Client: The target is translation initiation factor 2 subunit beta from a Candidatus Helarchaeota archaeon: MDDKAYEELLQRAMSKIPKKVFEHSRFKIPTIRLFFEGNKTSILNFKEIADLLNRNPQHIMKFFLRELATRGNYEGNRATFIGRFGQLTLKSLMKRYTDKFVLCQFCHKPETRIIKEGKFLYLQCQACGAKESVKAI

The starting binder is a nanobody: QVQLVESGGALVQPGGSLRLSCAASGFTLTTFIQRWYRQAPGKEREWVAGMLPDGSRTSYEDSVKGRFTISRDDARNTVYLQMNSLKPEDTAVYYCNVYLDDDYWGQGTQVTVSS

Backbone model:
């Protein structure tokens, strides 16, 4: 089963089951769990955050590497970056990712997905139906 | 050249009203989503309101819903934010924003709600 087909099945199943977690319609990113080892910084719960955002971890990773101007990899459910980056820096960067690629450009709700039509990327909102282009990383 | 210029910010008393304007030049507002953001001292910029390109739907952050109204004048290429029942927590610099090929911001206009 490829990752795209599996992801679509999960999204359909979740859309049929009411979620009490979002009764207030507020969106919160989990606290980033950091681990430092020498001149490296790891986000231990990177996959958990990507799953909550309903985003490909590699897409988030690409954004982080560009903004931090460093190298790194995503492996074993964690992201590792060369350099020492604190909680506030990484939290701010995750918020910036969310603002650009997760939150609906019209209603600012997080129930969105990135879809590819030909060479173009779009952010499609499942809450309000808006569909707007997004810039590739 | 794309340009956004906000105006209308002022000092008002709690419970008062204010109308912000954002004049756009170098592009036509009705082709892009129009948004208002605000930034209080020491805080991150936060989304306030949005309007679809065709003007058919508007959206608001929960804390301003029912008090703020986004609108526009297509002939003047200008988007507005009518702010009613203002509270001290609405004190911020207000920015309008559109996304064309990148985010474009105005310089902001200061709104202060204080006795």
């Amino acid at each position: 089963m490829d990752d795209k087909a599996y992801e679509e099945l999960l999204q359909r199943a979740m859309s049929k089951i009411p979620k009490k977690v979002f009764e207030h319609s507020r969106f919160k990113i989990p606290t980033i769990r950091l681990f430092f080892e020498g001149n490296k910084t790891s986000i231990l719960n990177f996959k958990e955050i990507a799953d909550l955002l309903n985003r490909n971890p590699q897409h988030i990773m690409k954004f982080f590497l560009r903004e931090l101007a460093t190298r790194g990899n995503y492996e074993g459910n964690r992201a590792t970056f060369i350099g020492r980056f604190g909680q506030l820096t990484l939290k701010s960067l995750m918020k910036r990712y969310t603002d650009k690629f997760v939150l609906c450009q019209f209603c600012h709700k997080p129930e969105t997905r990135i879809i590819k039509e030909g060479k173009f990327l779009y952010l499609q909102c499942q809450a309000c139906g808006a569909k707007e282009s997004v810039k590739a990383i | 050249q794309v340009q956004l210029v906000e105006s209308g910010g002022a000092l008002v008393q709690p419970g008062g009203s204010l109308r912000l304007s954002c004049a756009a030049s170098g592009f036509t507002l009705t082709t892009f989503i129009q948004r208002w953001y605000r930034q209080a001292p020491g805080k991150e910029r936060e989304w306030v309101a949005g309007m679809l390109p065709d003007g058919s739907r508007t959206s608001y952050e929960d804390s301003v819903k029912g008090r703020f109204t986004i609108s526009r004048d297509d002939a003047r290429n200008t988007v507005y934010l009518q702010m009613n029942s203002l509270k001290p927590e609405d004190t911020a610099v207000y920015y309008c924003n559109v996304y064309l090929d990148d985010d474009y911001w105005g310089q902001g206009t200061q709104v202060t709600v204080s006795s």

How does it sit?

Consultant: Structures and binding outcomes here are all computed, not measured. Numbering runs sequentially along each chain. The binder's Ile33, Leu52, Arg57 and Ser59 gather around Phe106 in a target loop, while framework Trp47 lies against target Cys107 and His108. Binder Glu44 and Asp103 form salt bridges with the target's helical Lys95 and Lys100, respectively.

Client: The first candidate changes arginine 57 to lysine in CDR2 and leucine 100 to lysine in CDR3. Arg57 touches target Phe106 and Cys128, hydrogen-bonding to the latter's backbone; Leu100 has no steady partner. Does it retain less affinity?

Consultant: No, it is predicted to hold more, and becomes our reference, the design to build on. Lys57 keeps only target Phe106, and binder Lys100 finds no steady partner. The gain may be indirect: binder Arg35 and Tyr99 acquire hydrogen bonds to target Gln105 and Ser133, respectively.

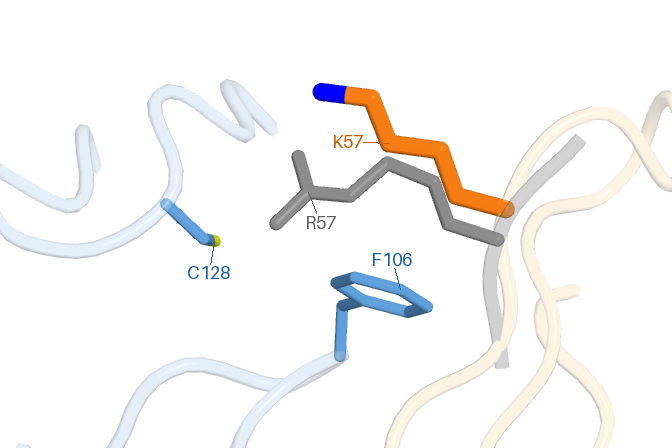
Arginine 57 to lysine near target Phe106 and Cys128, with the old side chain gray, the new orange and the target blue. In every panel, a dashed line is a polar contact in that particular model; the discussion ignores those that don't recur across predictions.

Client: Is methionine 51 to valine with serine 59 to tyrosine a downgrade? In CDR2, Met51 grazes target Phe106, while Ser59 hydrogen-bonds to its backbone and touches Cys107.

Consultant: Yes, a large predicted downgrade, with no reliable pose. Tyrosine may be too bulky for serine's place.

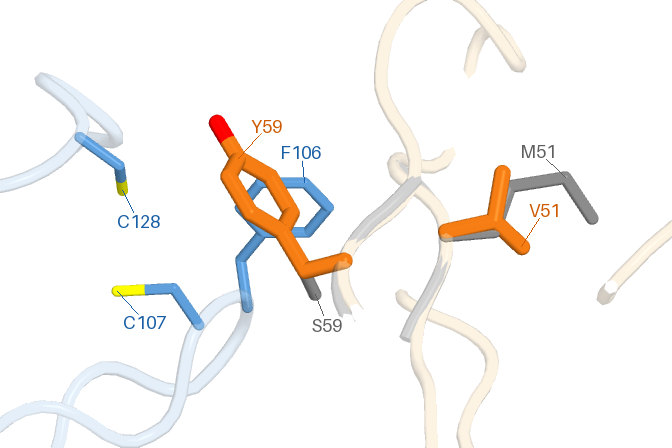
Serine 59 to tyrosine and methionine 51 to valine, overlaid on the earlier pose by target Phe106 and Cys107.

Client: Arg35 in CDR1 hydrogen-bonds to target Gln105, and Gly50 in CDR2 brushes target Phe106. Is binding tighter or looser with arginine 35 to tyrosine and glycine 50 to alanine?

Consultant: Far looser in the prediction. No convincing pose emerges; lost hydrogen bonds or crowding could be responsible.

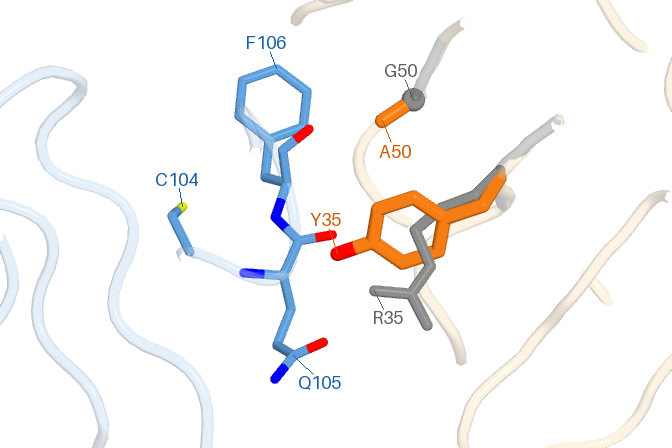
Arginine 35 to tyrosine and glycine 50 to alanine, overlaid on the earlier pose by target Gln105 and Phe106.

Client: Explain what lysine 57 to arginine with aspartate 101 to serine does. Lys57 touches target Phe106; Asp101 in CDR3 hydrogen-bonds to target Ser133 and touches Lys135.

Consultant: It enhances predicted binding and becomes the reference. Arg57 regains its bond to the target's Cys128 backbone, and Ser101 keeps the Ser133 bond. Arginine's reach, serine's small neutral side chain, or both may help.

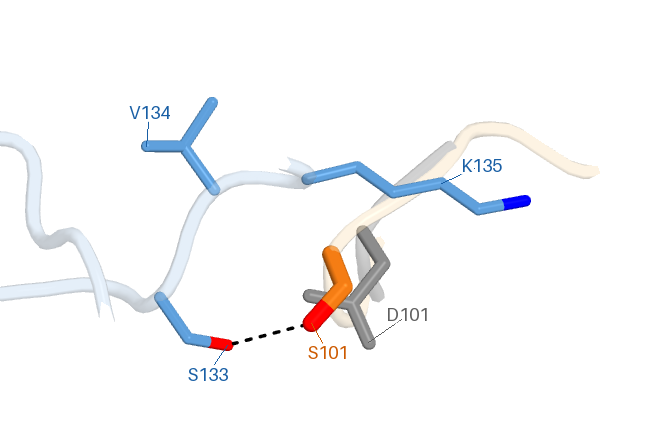
Aspartate 101 to serine beside target Ser133 and Lys135.

Client: Does leucine 52 to valine with tyrosine 99 to histidine make a better binder? Leu52 in CDR2 touches target Phe106; Tyr99 in CDR3 rests on target Gln105 and hydrogen-bonds to the Ser133 backbone.

Consultant: No, a worse one is predicted. The Ser133 bond disappears, perhaps because histidine is shorter. Val52 still touches target Phe106, but binder Ile33 no longer does, and binder Asp102 loses a salt bridge to target Lys100.

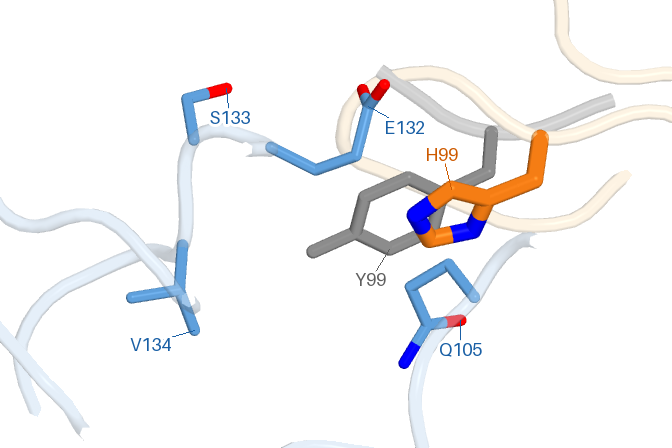
Tyrosine 99 to histidine beside target Gln105 and Ser133.

Client: Does glycine 50 to leucine with arginine 57 to lysine leave less affinity? Gly50 skims target Phe106, and Arg57 engages target Phe106 and Cys128.

Consultant: Yes, far less is expected, and the pose is uncertain. Lys57 appears in an earlier reference, so leucine's bulk is the likelier cause.

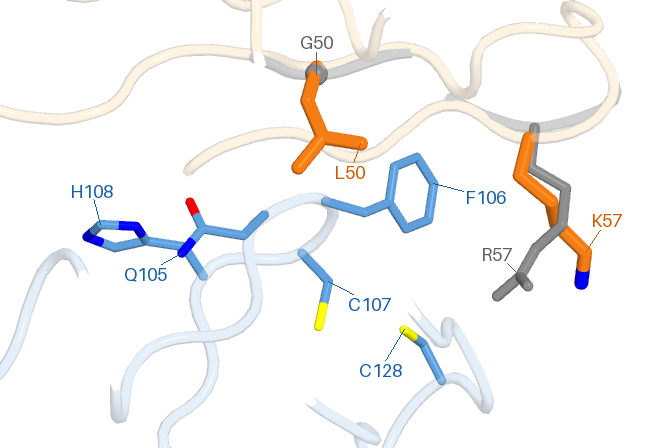
Glycine 50 to leucine and arginine 57 to lysine, overlaid on the earlier pose by target Phe106 and Cys128.

Client: Should leucine 52 to proline with serine 59 to asparagine count as a downgrade? Both original residues contact target Phe106.

Consultant: Yes, a severe predicted downgrade, without a dependable pose. Proline may distort CDR2, and asparagine may not fit where serine bonds.

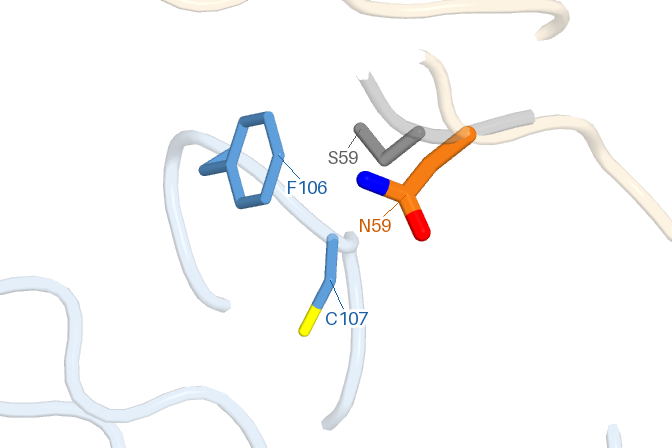
Serine 59 to asparagine beside target Phe106 and Cys107.

Client: Is the candidate with glycine 50 to valine and serine 59 to threonine tighter or looser? Gly50 hardly reaches target Phe106, whose backbone Ser59 bonds.

Consultant: Much looser, as modelled. Both new residues touch Phe106, but the hydrogen bond goes, and binder Trp47 leaves target Cys107. Branched side chains may crowd this loop.

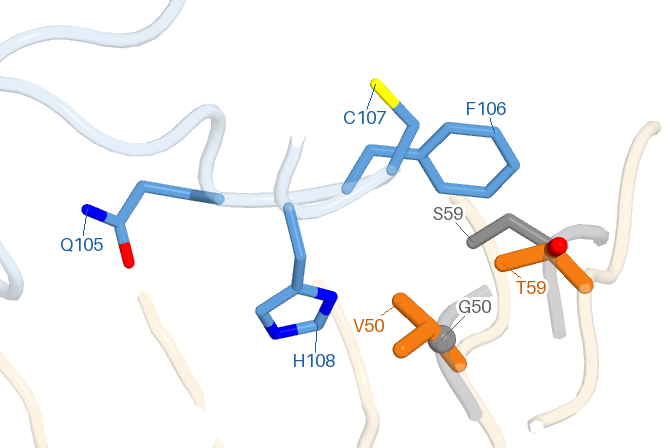
Serine 59 to threonine and glycine 50 to valine beside target Phe106 and Cys107.

Client: What does serine 59 to proline with serine 101 to arginine do? These serines hydrogen-bond to target Phe106 and Ser133, respectively.

Consultant: It greatly impairs predicted binding, leaving no trustworthy pose. Proline lacks serine's hydroxyl, and arginine might be repelled by target Lys135.

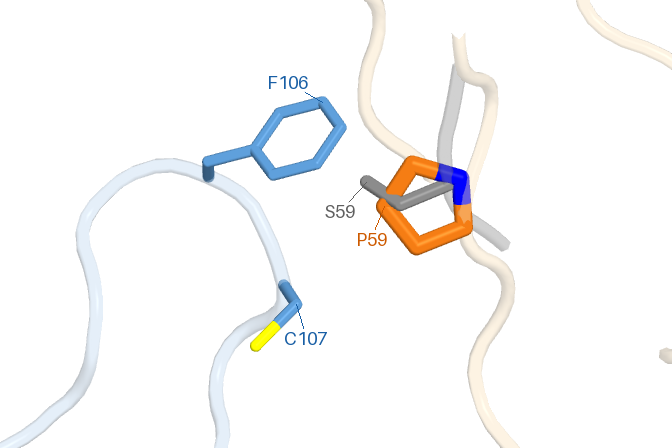
Serine 59 to proline beside target Phe106 and Cys107.

Client: Does isoleucine 33 to leucine with arginine 35 to lysine improve the binder? In CDR1, Ile33 touches target Gln105, Phe106 and Glu132; Arg35 bonds Gln105's side chain and backbone.

Consultant: Yes, it is predicted to, and this becomes the reference. Leu33 keeps the same partners, while Lys35 keeps only the side-chain bond, so the contacts don't explain the gain.

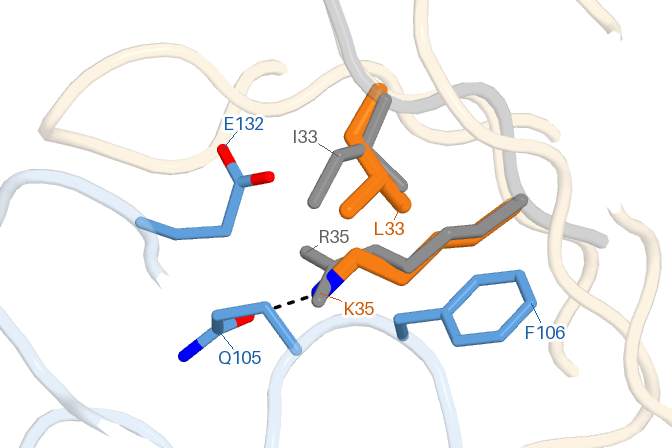
Isoleucine 33 to leucine and arginine 35 to lysine beside target Gln105, Phe106 and Glu132.

Client: Is affinity lower with leucine 33 to tyrosine and aspartate 103 to asparagine? Leu33 has those same partners, and Asp103 in CDR3 grazes target Gln105.

Consultant: Yes, predicted affinity is far lower. Both positions keep their contacts, while target Lys135 packs against binder Ser101 instead of Asp102. That explains little; added bulk or lost charge may matter.

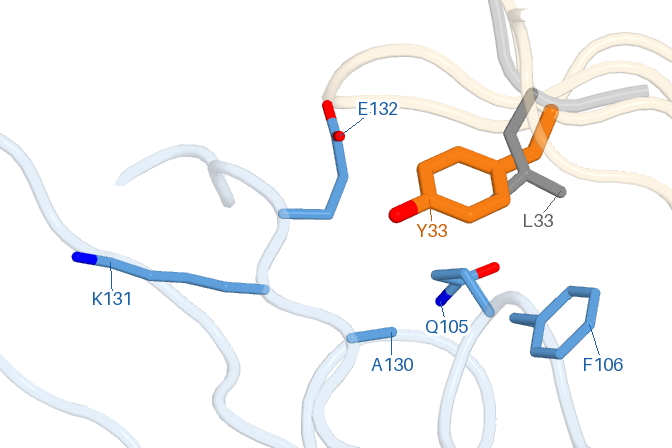
Leucine 33 to tyrosine beside target Gln105, Phe106 and Glu132.

Client: Would glycine 50 to alanine with tyrosine 99 to leucine be a downgrade? Gly50 brushes target Phe106; Tyr99 engages target Gln105 and Ser133.

Consultant: Yes, a large computed downgrade. Ala50 touches target Phe106, and Leu99 target Gln105 and Glu132. However, binder positions 99 and 101 stop bonding to Ser133, and Asp102 loses target Lys100. Packing apparently cannot replace those polar links.

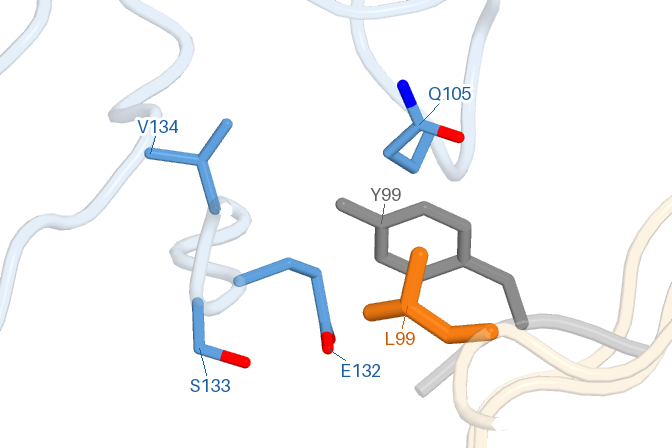
Tyrosine 99 to leucine beside target Gln105, Glu132 and Ser133.

Client: Is binding tighter or looser with leucine 33 to isoleucine and threonine 58 to serine? Leu33 meets target Gln105, Phe106 and Glu132; Thr58 in CDR2 skims Phe106.

Consultant: Neither; predicted affinity roughly matches the reference, which stays. Contacts are unchanged, suggesting these conservative mutations are tolerated together.

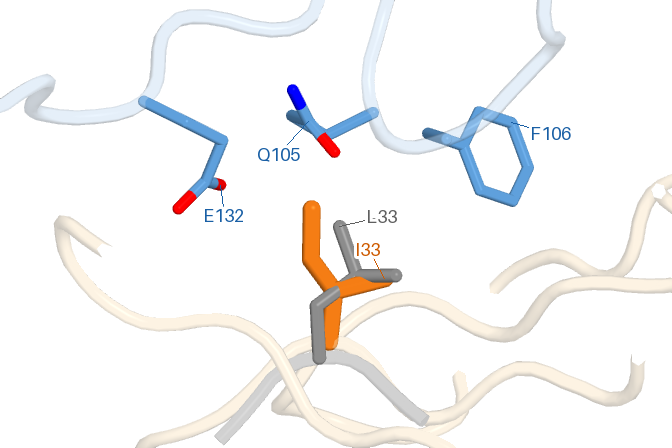
Leucine 33 to isoleucine beside target Gln105, Phe106 and Glu132.

Client: Explain the effect of lysine 35 to valine with serine 59 to threonine. The originals hydrogen-bond to target Gln105 and Phe106, respectively.

Consultant: Modelled binding is badly impaired, with no settled pose. Valine's side chain cannot hydrogen-bond, and threonine may again fit poorly.

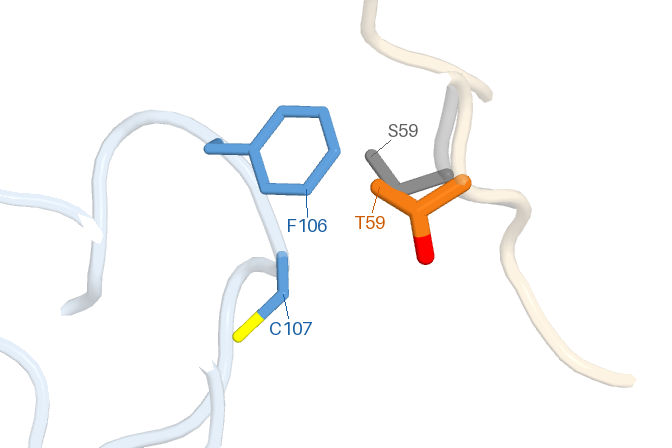
Serine 59 to threonine, overlaid on the earlier pose by target Phe106 and Cys107.

Client: Does threonine 58 to isoleucine with tyrosine 99 to proline make a better binder? Thr58 grazes target Phe106; Tyr99 links target Gln105 and Ser133.

Consultant: No, a far worse one is predicted. The pose shifts, Pro99 scarcely reaches Gln105, binder Ser101 loses its Ser133 bond, and Asp102 loses its bridge to target Lys100 and packing against Lys135. Proline probably reshapes CDR3.

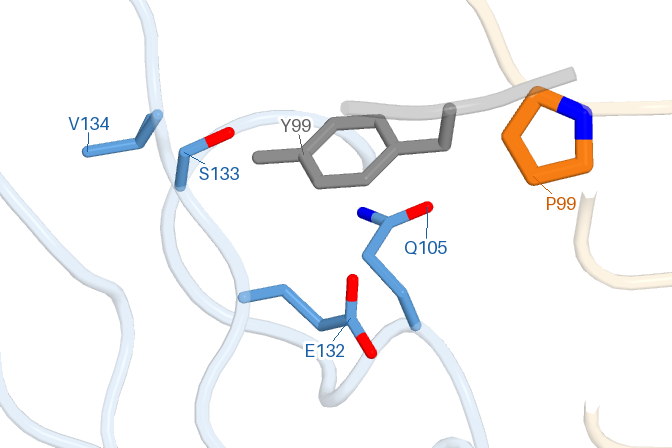
Tyrosine 99 to proline beside target Gln105 and Ser133.

Client: Does leucine 33 to isoleucine with serine 101 to aspartate retain less affinity? Leu33 touches target Gln105, Phe106 and Glu132; Ser101 bonds target Ser133 and, backbone to backbone, Lys135.

Consultant: Yes, less is predicted. Ile33 loses Phe106, and Asp101 keeps the Ser133 bond but merely rests against Lys135. Either loss could contribute.

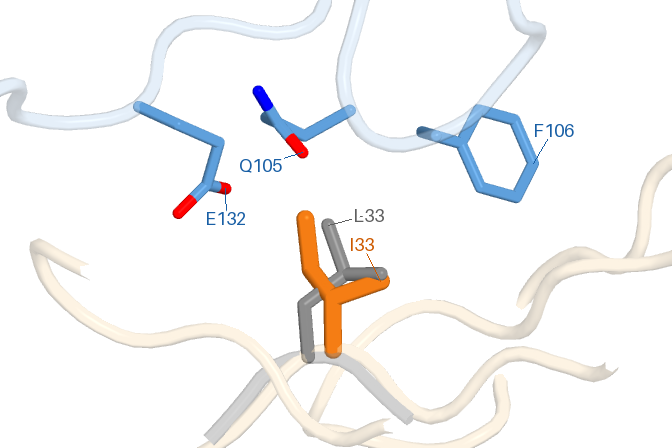
Leucine 33 to isoleucine near target Gln105, Phe106 and Glu132.

Client: Which design is best overall?

Consultant: The current reference, predicted to bind far better than the start. It carries isoleucine 33 to leucine, arginine 35 to lysine, leucine 100 to lysine and aspartate 101 to serine: QVQLVESGGALVQPGGSLRLSCAASGFTLTTFLQKWYRQAPGKEREWVAGMLPDGSRTSYEDSVKGRFTISRDDARNTVYLQMNSLKPEDTAVYYCNVYKSDDYWGQGTQVTVSS

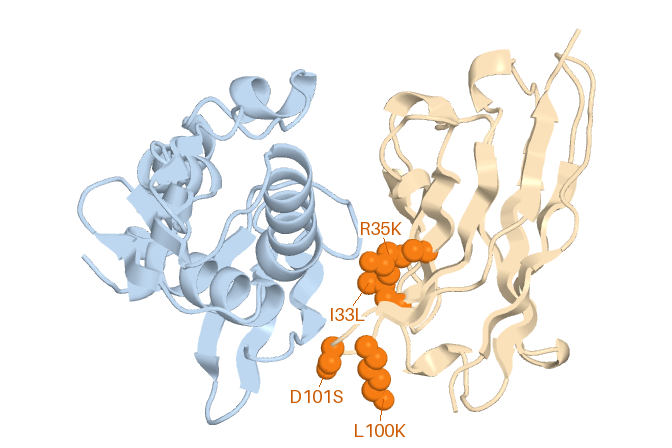
The final complex, with the target pale blue, the binder pale orange and side chains that differ from the start as orange spheres.

Client: What does this target want from a binder?

Consultant: The predictions favor moderate hydrophobic side chains, Leu33 and Leu52, around target Phe106, with Trp47 against target Cys107 and His108. They favor hydrogen bonds from Ser59, Arg57 and Tyr99 to the target backbone, from Lys35 to target Gln105, and from Ser101 to target Ser133 and Lys135. Acidic Asp102 complements target Lys100 and Lys135.

Because the mutations come in pairs, individual effects remain inferences. Still, every candidate replacing binder Gly50, Ser59 or Tyr99 fares worse, so the predictions favor keeping those, and avoiding proline in these loops, an aromatic ring at 33, or an uncharged residue at 35.